Researcher: Which surface does this nanobody cover on its target, a DUF995 domain-containing protein from Paracoccaceae?

Modeller: A stretch of strands rich in aromatic residues, together with neighbouring loops. Every structure and effect here is computed, not measured.

Researcher: The target sequence is MTMRKALLAALLALPLPALAEGGKPLTAEEFDTLTRGKVMDTWSFGSIYGVEKFLPGGRSIWEDERGCMYGTWEQVGEMICFTYEDDPSTPDCWTYFDTGDGGLSAQFNGDPSVEPIYLKPSNHAMTCNEYLGA

The starting binder is QVQLQESGGGLVQPGGSLRLSCAASGRTDGIYAMSWFRQAPGKEREFVATARWSSDRTFYADSVQGRFTVSRDNAKNTVYLQMNSLKPEDTAVYYCAILKLSGRSLIAAYWGQGTQVTVSS

Modelled complex:
Amino acid sequence: MTMRKALLAALLALPLPALAEGGKPLTAEEFDTLTRGKVMDTWSFGSIYGVEKFLPGGRSIWEDERGCMYGTWEQVGEMICFTYEDDPSTPDCWTYFDTGDGGLSAQFNGDPSVEPIYLKPSNHAMTCNEYLGA
Amino acid sequence: QVQLQESGGGLVQPGGSLRLSCAASGRTDGIYAMSWFRQAPGKEREFVATARWSSDRTFYADSVQGRFTVSRDNAKNTVYLQMNSLKPEDTAVYYCAILKLSGRSLIAAYWGQGTQVTVSS
Repeated sequence: MTMRKALLAALLALPLPALAEGGKPLTAEEFDTLTRGKVMDTWSFGSIYGVEKFLPGGRSIWEDERGCMYGTWEQVGEMICFTYEDDPSTPDCWTYFDTGDGGLSAQFNGDPSVEPIYLKPSNHAMTCNEYLGA
Repeated sequence: QVQLQESGGGLVQPGGSLRLSCAASGRTDGIYAMSWFRQAPGKEREFVATARWSSDRTFYADSVQGRFTVSRDNAKNTVYLQMNSLKPEDTAVYYCAILKLSGRSLIAAYWGQGTQVTVSS
């Protein structure tokens, strides 16, 4: 019956948290701090469809039902762009945001009209090994 | 070109059940998943359930977990949604979609026309 009052007052007293979707994009340093050494499940359209492991030095391993892809990432403008060994001329670029719960959200090419992805800490091991297949 | 046809919607009392079907025709190669979404009046379309096409994995929105079951028949290019213990808040137009992988993105490549489900006493 009285649950609404405390929530409304909290919103008026504080600046909006940066973890709101569409907030401040992560820098490369922030992204690396939040991801390095972690295995992250990747969700879109309400389901997991891939797993990514983030290694030191801007390296990453992507795994989905098609297998393993080995790559690197770097910041380009406000985006984090991934280049994978099977298509090195076509980087995949994303604007990342901290969701504040150990996870991230991302917009493909910074486009909010495209279904976003969500990265969540994984509780299972990746089947890919860490050595690069190149 | 792919066409998706949903069927099985209707009017049902609270606590009742319905079974939706969605059949895909045309060029159906490369299906990653077939999924159900719904849209209630004045609301955005929301995820309901997904059946992976090449495995037995399924996923559900929290609001339907334990009440709805998604299944597939690959030979018929068909996905089903068994909806049990229906509630008035399940009232919506239900859409099916084919999801495909494009690089490391998951896209909704094709959408059906929708089937109305109304849960009312």

Numbering runs sequentially along each chain, without an antibody scheme. Replacements are in the binder, and each mutant is compared with the parent sequence, the best so far.

Take Y to H at position 32, F to S at 59, L to V at 99 and A to K at 108. Gain or loss?

Modeller: A large predicted loss, with no reliable pose. In the parent sequence, CDR1's Y32 meets target Y49 and E65, CDR2's F59 covers target S47 and I48, and CDR3's L99 and A108 touch target F45. No single replacement can be blamed.

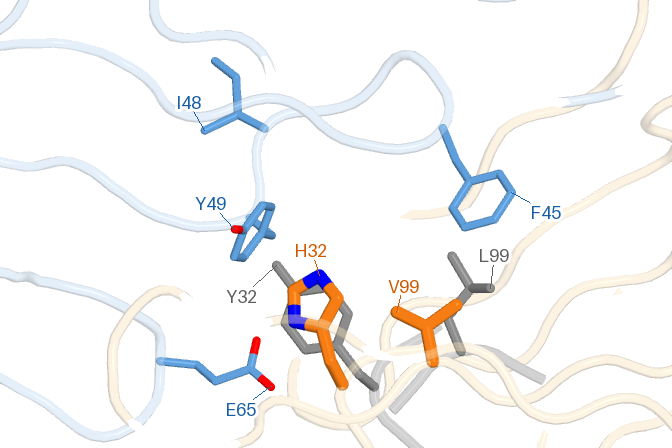
Replacements at 32 and 99 near target F45, I48, Y49 and E65, with old side chains gray, new ones orange and target residues blue. The close-ups each come from a single predicted structure, whose polar contacts are dashed; the text goes by what most predictions agree on, which may be fewer bonds.

Researcher: Which way does binding move with R to I at position 104?

Modeller: It stays about level in the prediction. This CDR3 residue loses its salt bridge to target D92 but keeps a backbone hydrogen bond to Y49 and packing against W62 and Y84, adding M69. Nonpolar contact apparently can substitute for charge.

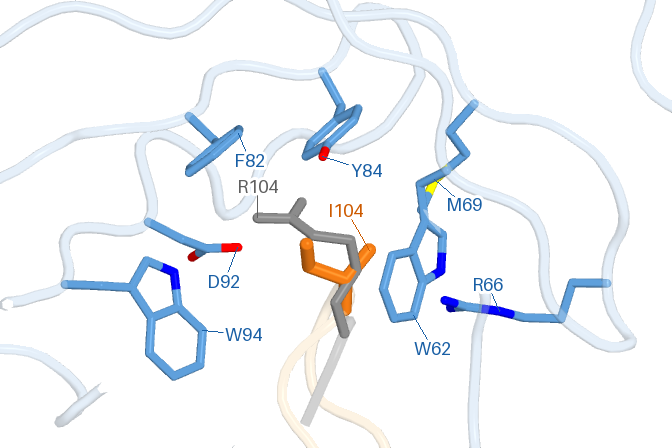
R to I at 104, with target W62, M69, Y84 and D92.

Researcher: Does S to R at position 54 help or hurt?

Modeller: It is predicted to help, and this becomes the parent sequence. Both CDR2 side chains only graze target E65. A positive charge might suit that acidic neighbour, but the contacts don't explain the gain.

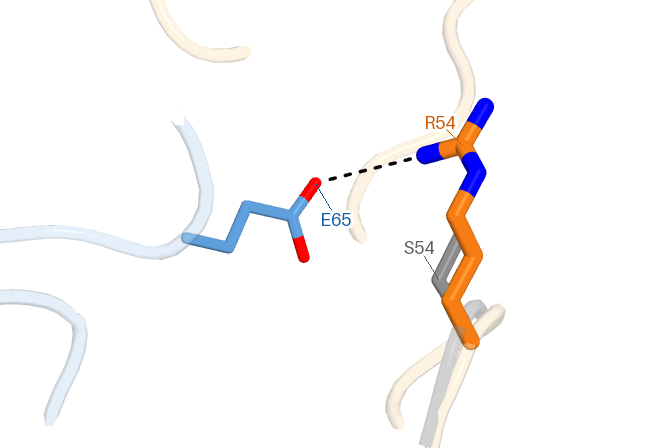
S to R at 54, with target E65.

Researcher: Is L to Y at position 101 a gain or a loss?

Modeller: Seemingly a large loss. In CDR3, leucine rests against target Y49 and R66; tyrosine also reaches D64 and E65. The ring may crowd that loop, though the added contacts don't establish why.

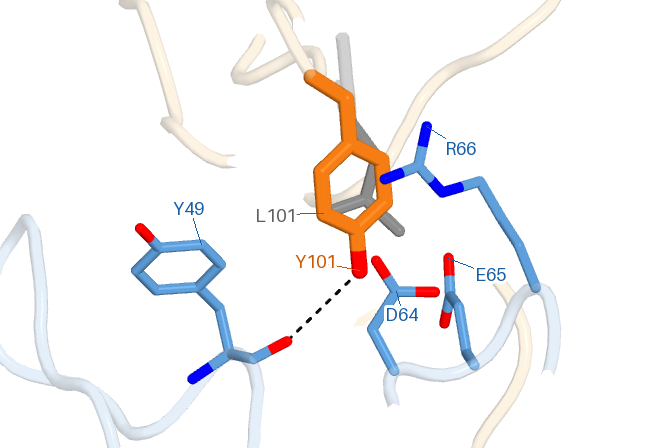
L to Y at 101, with target Y49, D64, E65 and R66.

Researcher: Where does R to G at position 104 take binding?

Modeller: Sharply downward in the prediction, leaving no dependable pose. Arginine now pairs with target E52 and D92 and lies against W62, F82 and Y84. Since isoleucine is tolerated, lost packing or a floppier loop probably matters more than lost charge.

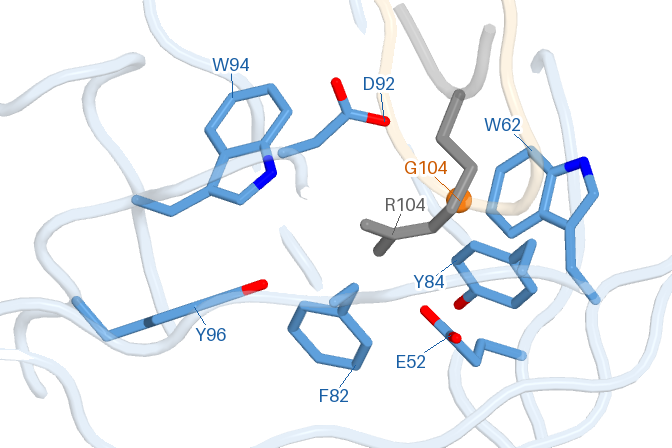
R to G at 104, with target E52, W62, F82, Y84 and D92.

Researcher: Does G to T at position 103 help or hurt?

Modeller: Neither, as modelled, so glycine stays. The CDR3 backbone still hydrogen-bonds to target R66, and threonine adds contact with D92. There seems to be room for a small side chain, but no reward.

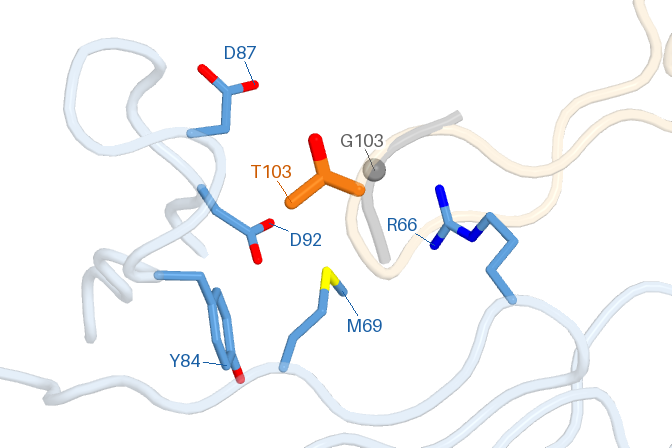
G to T at 103, with target R66 and D92.

Researcher: Would you call L to Y at position 106 a gain or a loss?

Modeller: A large computed loss. This CDR3 leucine sits against target S44, F45 and Y49, whereas tyrosine meets W94, F108 and V114. The pose shifts, and binder F47 and F59 lose packing, suggesting the ring doesn't fit leucine's place.

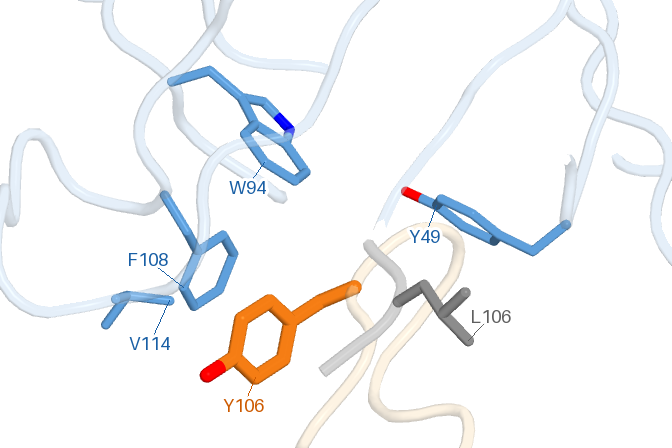
L to Y at 106, the old binder laid onto the new pose, with target Y49, W94, F108 and V114.

Researcher: Which direction does binding go with F to N at position 59?

Modeller: Downward, by prediction. Packing on target S47 and I48 gives way to a hydrogen bond with the G46 backbone, and binder R104 loses its bridge to target D92. One polar bond seems a poor trade for the ring.

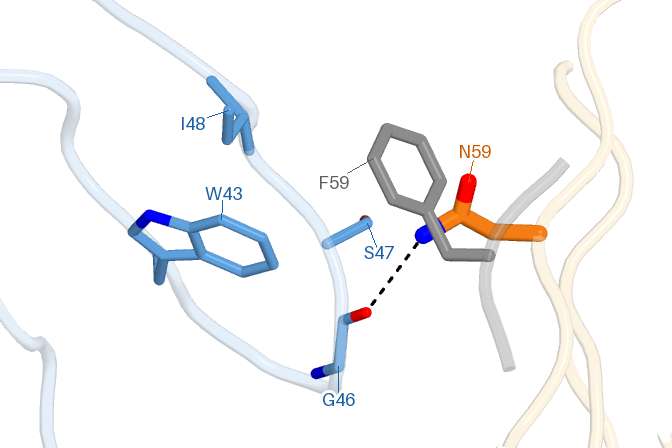
F to N at 59, with target G46, S47 and I48.

Researcher: Now L to M at position 101, R to G at 104, S to F at 105 and I to L at 107. Help or hurt?

Modeller: They are predicted to hurt badly, and no credible pose emerges. Binder S105 and I107 have only glancing contacts to lose. Glycine at 104 is this damaging alone, so the other replacements can't be judged.

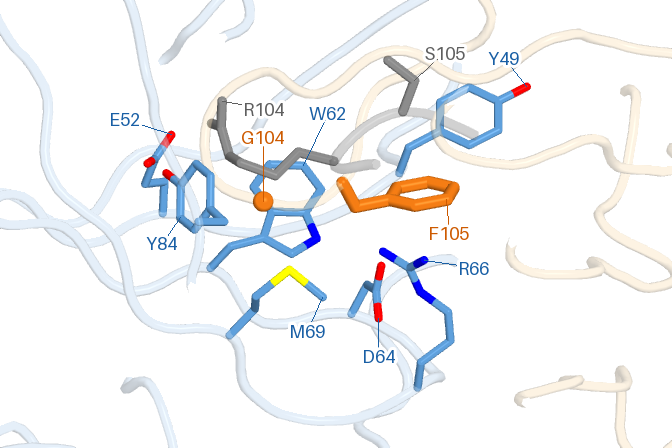
Replacements at 104 and 105, with target Y49, E52, W62 and Y84.

Researcher: Gain or loss for L to M at position 99, L to I at 101, S to R at 105 and A to P at 108?

Modeller: Seemingly a gain, and all four join the parent sequence. M99 and P108 keep contact with target F45, while I101 keeps target Y49 and trades R66 for D64. R105 lies against target W94 and F108, which serine only brushes. That added packing may contribute, but no replacement is isolated.

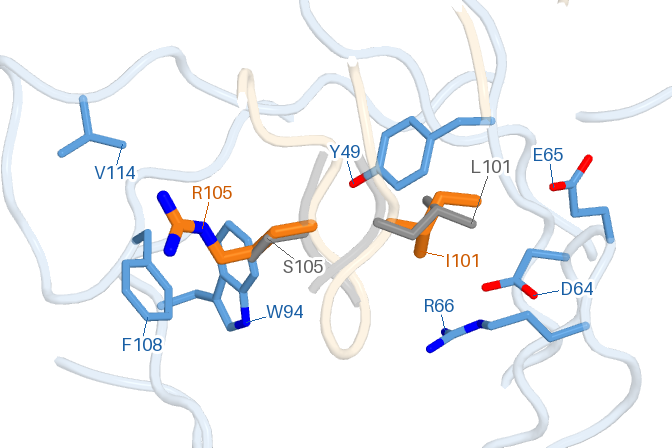
Replacements at 101 and 105, with target Y49, D64, W94 and F108.

Researcher: How does binding move with R to I at position 52?

Modeller: Upward in the prediction, so this is carried forward. CDR2 gives up a salt bridge to target E65, and isoleucine scarcely reaches I48, but binder T50 gains packing on target S47. Perhaps the shorter side chain lets the loop settle closer.

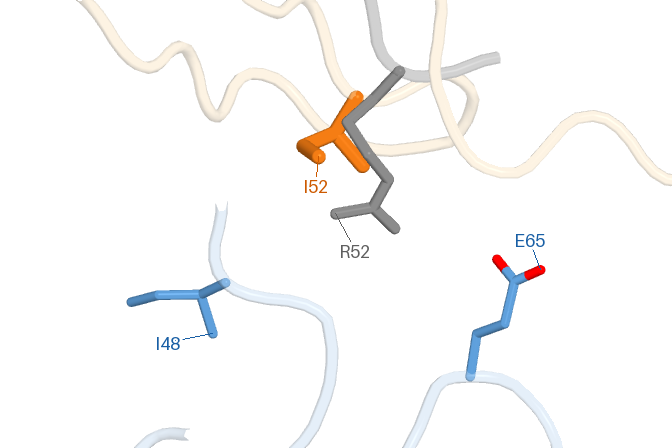
R to I at 52, with target I48 and E65.

Researcher: Does P to F at position 108 help or hurt?

Modeller: It hurts greatly, as computed. The new ring still touches target F45, but the binder's framework residues F37 and F47 no longer do. Its bulk probably displaces them.

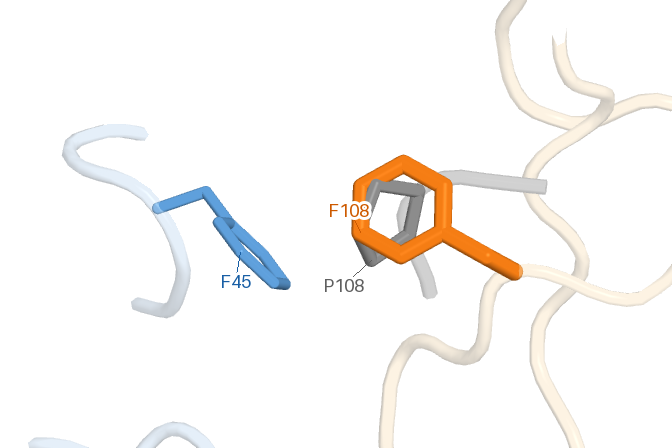
P to F at 108, with target F45.

Researcher: Consider I to P at position 101, R to G at 104, R to Y at 105 and L to P at 106. Gain or loss?

Modeller: A large predicted loss, without a trustworthy pose. All four original side chains pack against the target, including its Y49, W62 and W94. The prolines may distort CDR3, but glycine at 104 could suffice.

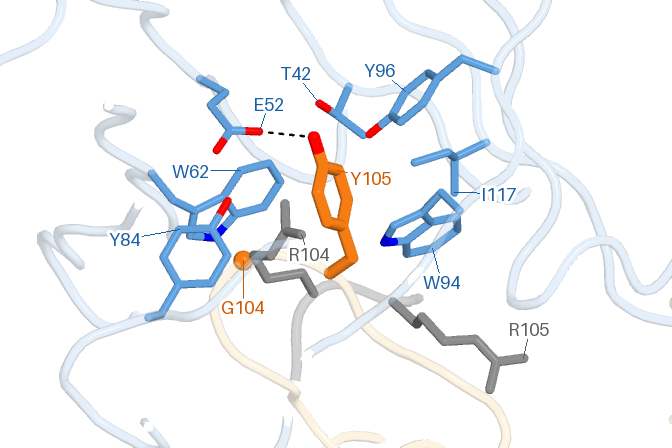
Replacements at 104 and 105, with target E52, W62, Y84 and W94.

Researcher: Which way does R to P at position 104 send binding?

Modeller: Steeply downward as modelled, with no convincing pose. Proline lacks arginine's reach toward target W62, F82 and Y84, and its constrained backbone may disrupt the hydrogen bond to Y49.

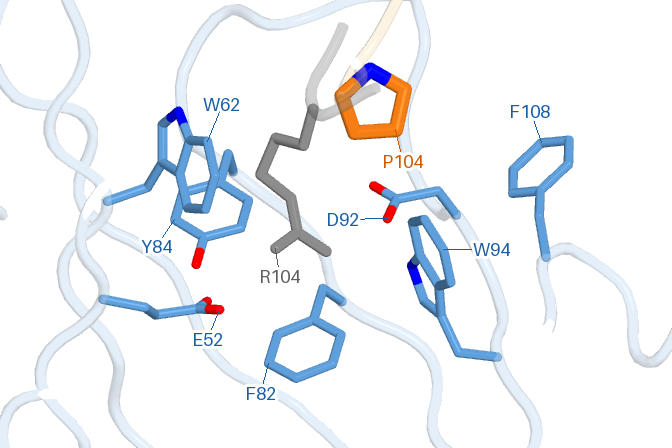
R to P at 104, laid onto the earlier pose, with target W62, F82 and Y84.

Researcher: Do Y to F at position 32, T to V at 50, R to N at 54 and G to V at 103 help or hurt?

Modeller: They are expected to hurt. Position 32 loses a hydrogen bond to the target's I48 backbone, 50 loses one to target S47, and 54 loses the salt bridge it now makes with target E65. V103 keeps its backbone bond to target R66. The polar losses plausibly matter, but can't be separated.

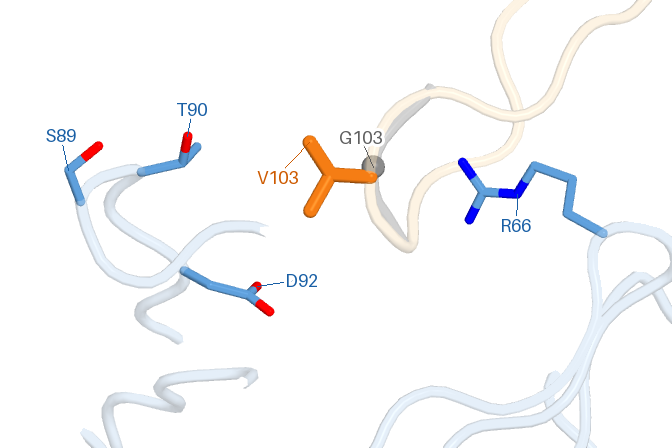
G to V at 103, with target R66 and D92.

Researcher: Is R to M at position 105 a gain or a loss?

Modeller: Seemingly a wash, so arginine stays. Methionine also lies against target W94 and F108, while binder R104 rearranges some contacts. A long side chain apparently serves here, charged or not.

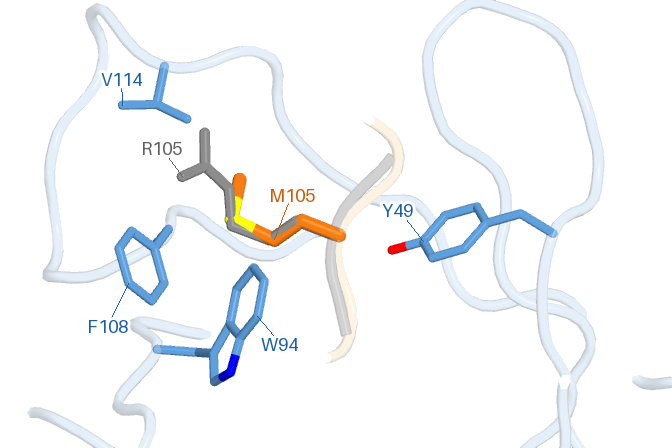
R to M at 105, with target W94 and F108.

Researcher: Where does binding go with R to T at position 57?

Modeller: Essentially nowhere in the prediction, and the replacement isn't kept. This CDR2 arginine only skims target I48 and threonine makes no lasting contact, so the position looks peripheral.

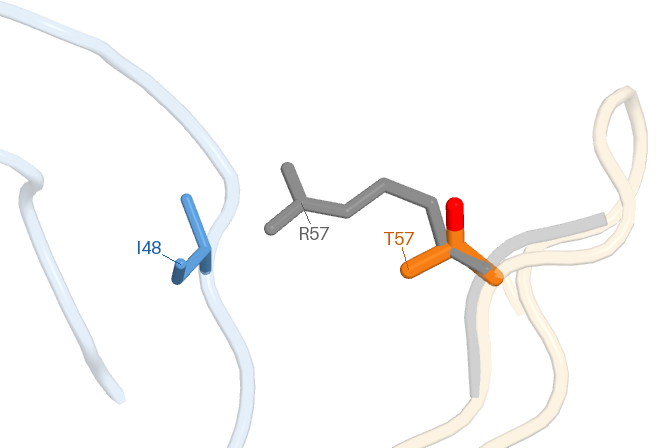
R to T at 57, with target I48.

Researcher: Do R to L at position 54, R to M at 57, I to F at 101 and R to Y at 105 help or hurt?

Modeller: They are predicted to hurt severely, leaving no reliable pose. The charge facing target E65 disappears, and rings replace the side chains on target Y49 and W94. Bulk at 101 is a suspect, given tyrosine's result there, but the cause is unresolved.

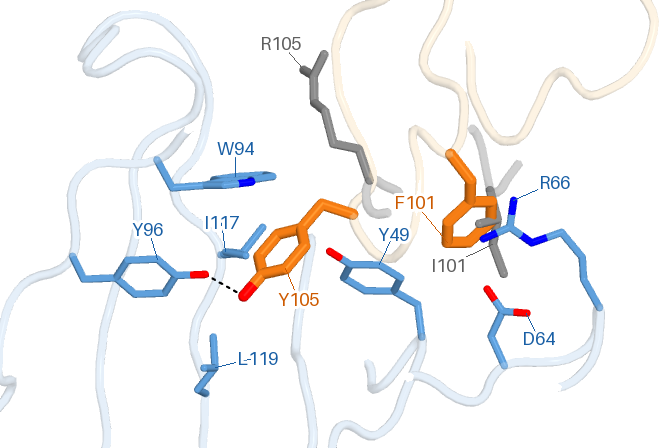
Replacements at 101 and 105, with target Y49, D64, R66 and W94.

Researcher: Which design comes out best?

Modeller: The one carrying I52, R54, M99, I101, R105 and P108. Its interface is confidently modelled, and its predicted binding is far better than the start's.

Its sequence is QVQLQESGGGLVQPGGSLRLSCAASGRTDGIYAMSWFRQAPGKEREFVATAIWRSDRTFYADSVQGRFTVSRDNAKNTVYLQMNSLKPEDTAVYYCAIMKISGRRLIPAYWGQGTQVTVSS

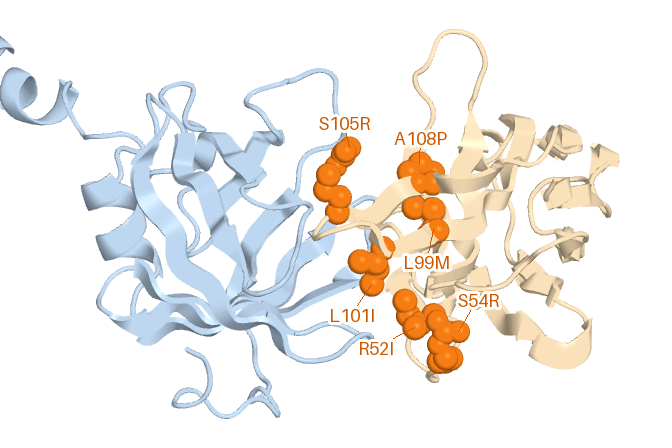
The final complex, target pale blue and binder pale orange, with changed side chains as orange spheres.

Researcher: What does this target want from a binder?

Modeller: The predictions favor a CDR3 with arginine or isoleucine at 104 against target W62 and Y84, a long side chain at 105 over target W94 and F108, and aliphatic residues at 101 and 106 beside target Y49. Target F45 is best left enclosed by binder F37, F47, M99 and a compact residue at 108.

In CDR2, they favor phenylalanine at 59, isoleucine over arginine at 52, and arginine at 54 near target E65. The hydrogen-bonding hydroxyls of binder Y32 and T50 may also be worth keeping. They disfavor glycine or proline at 104, asparagine at 59, and aromatic rings at 101, 106 or 108.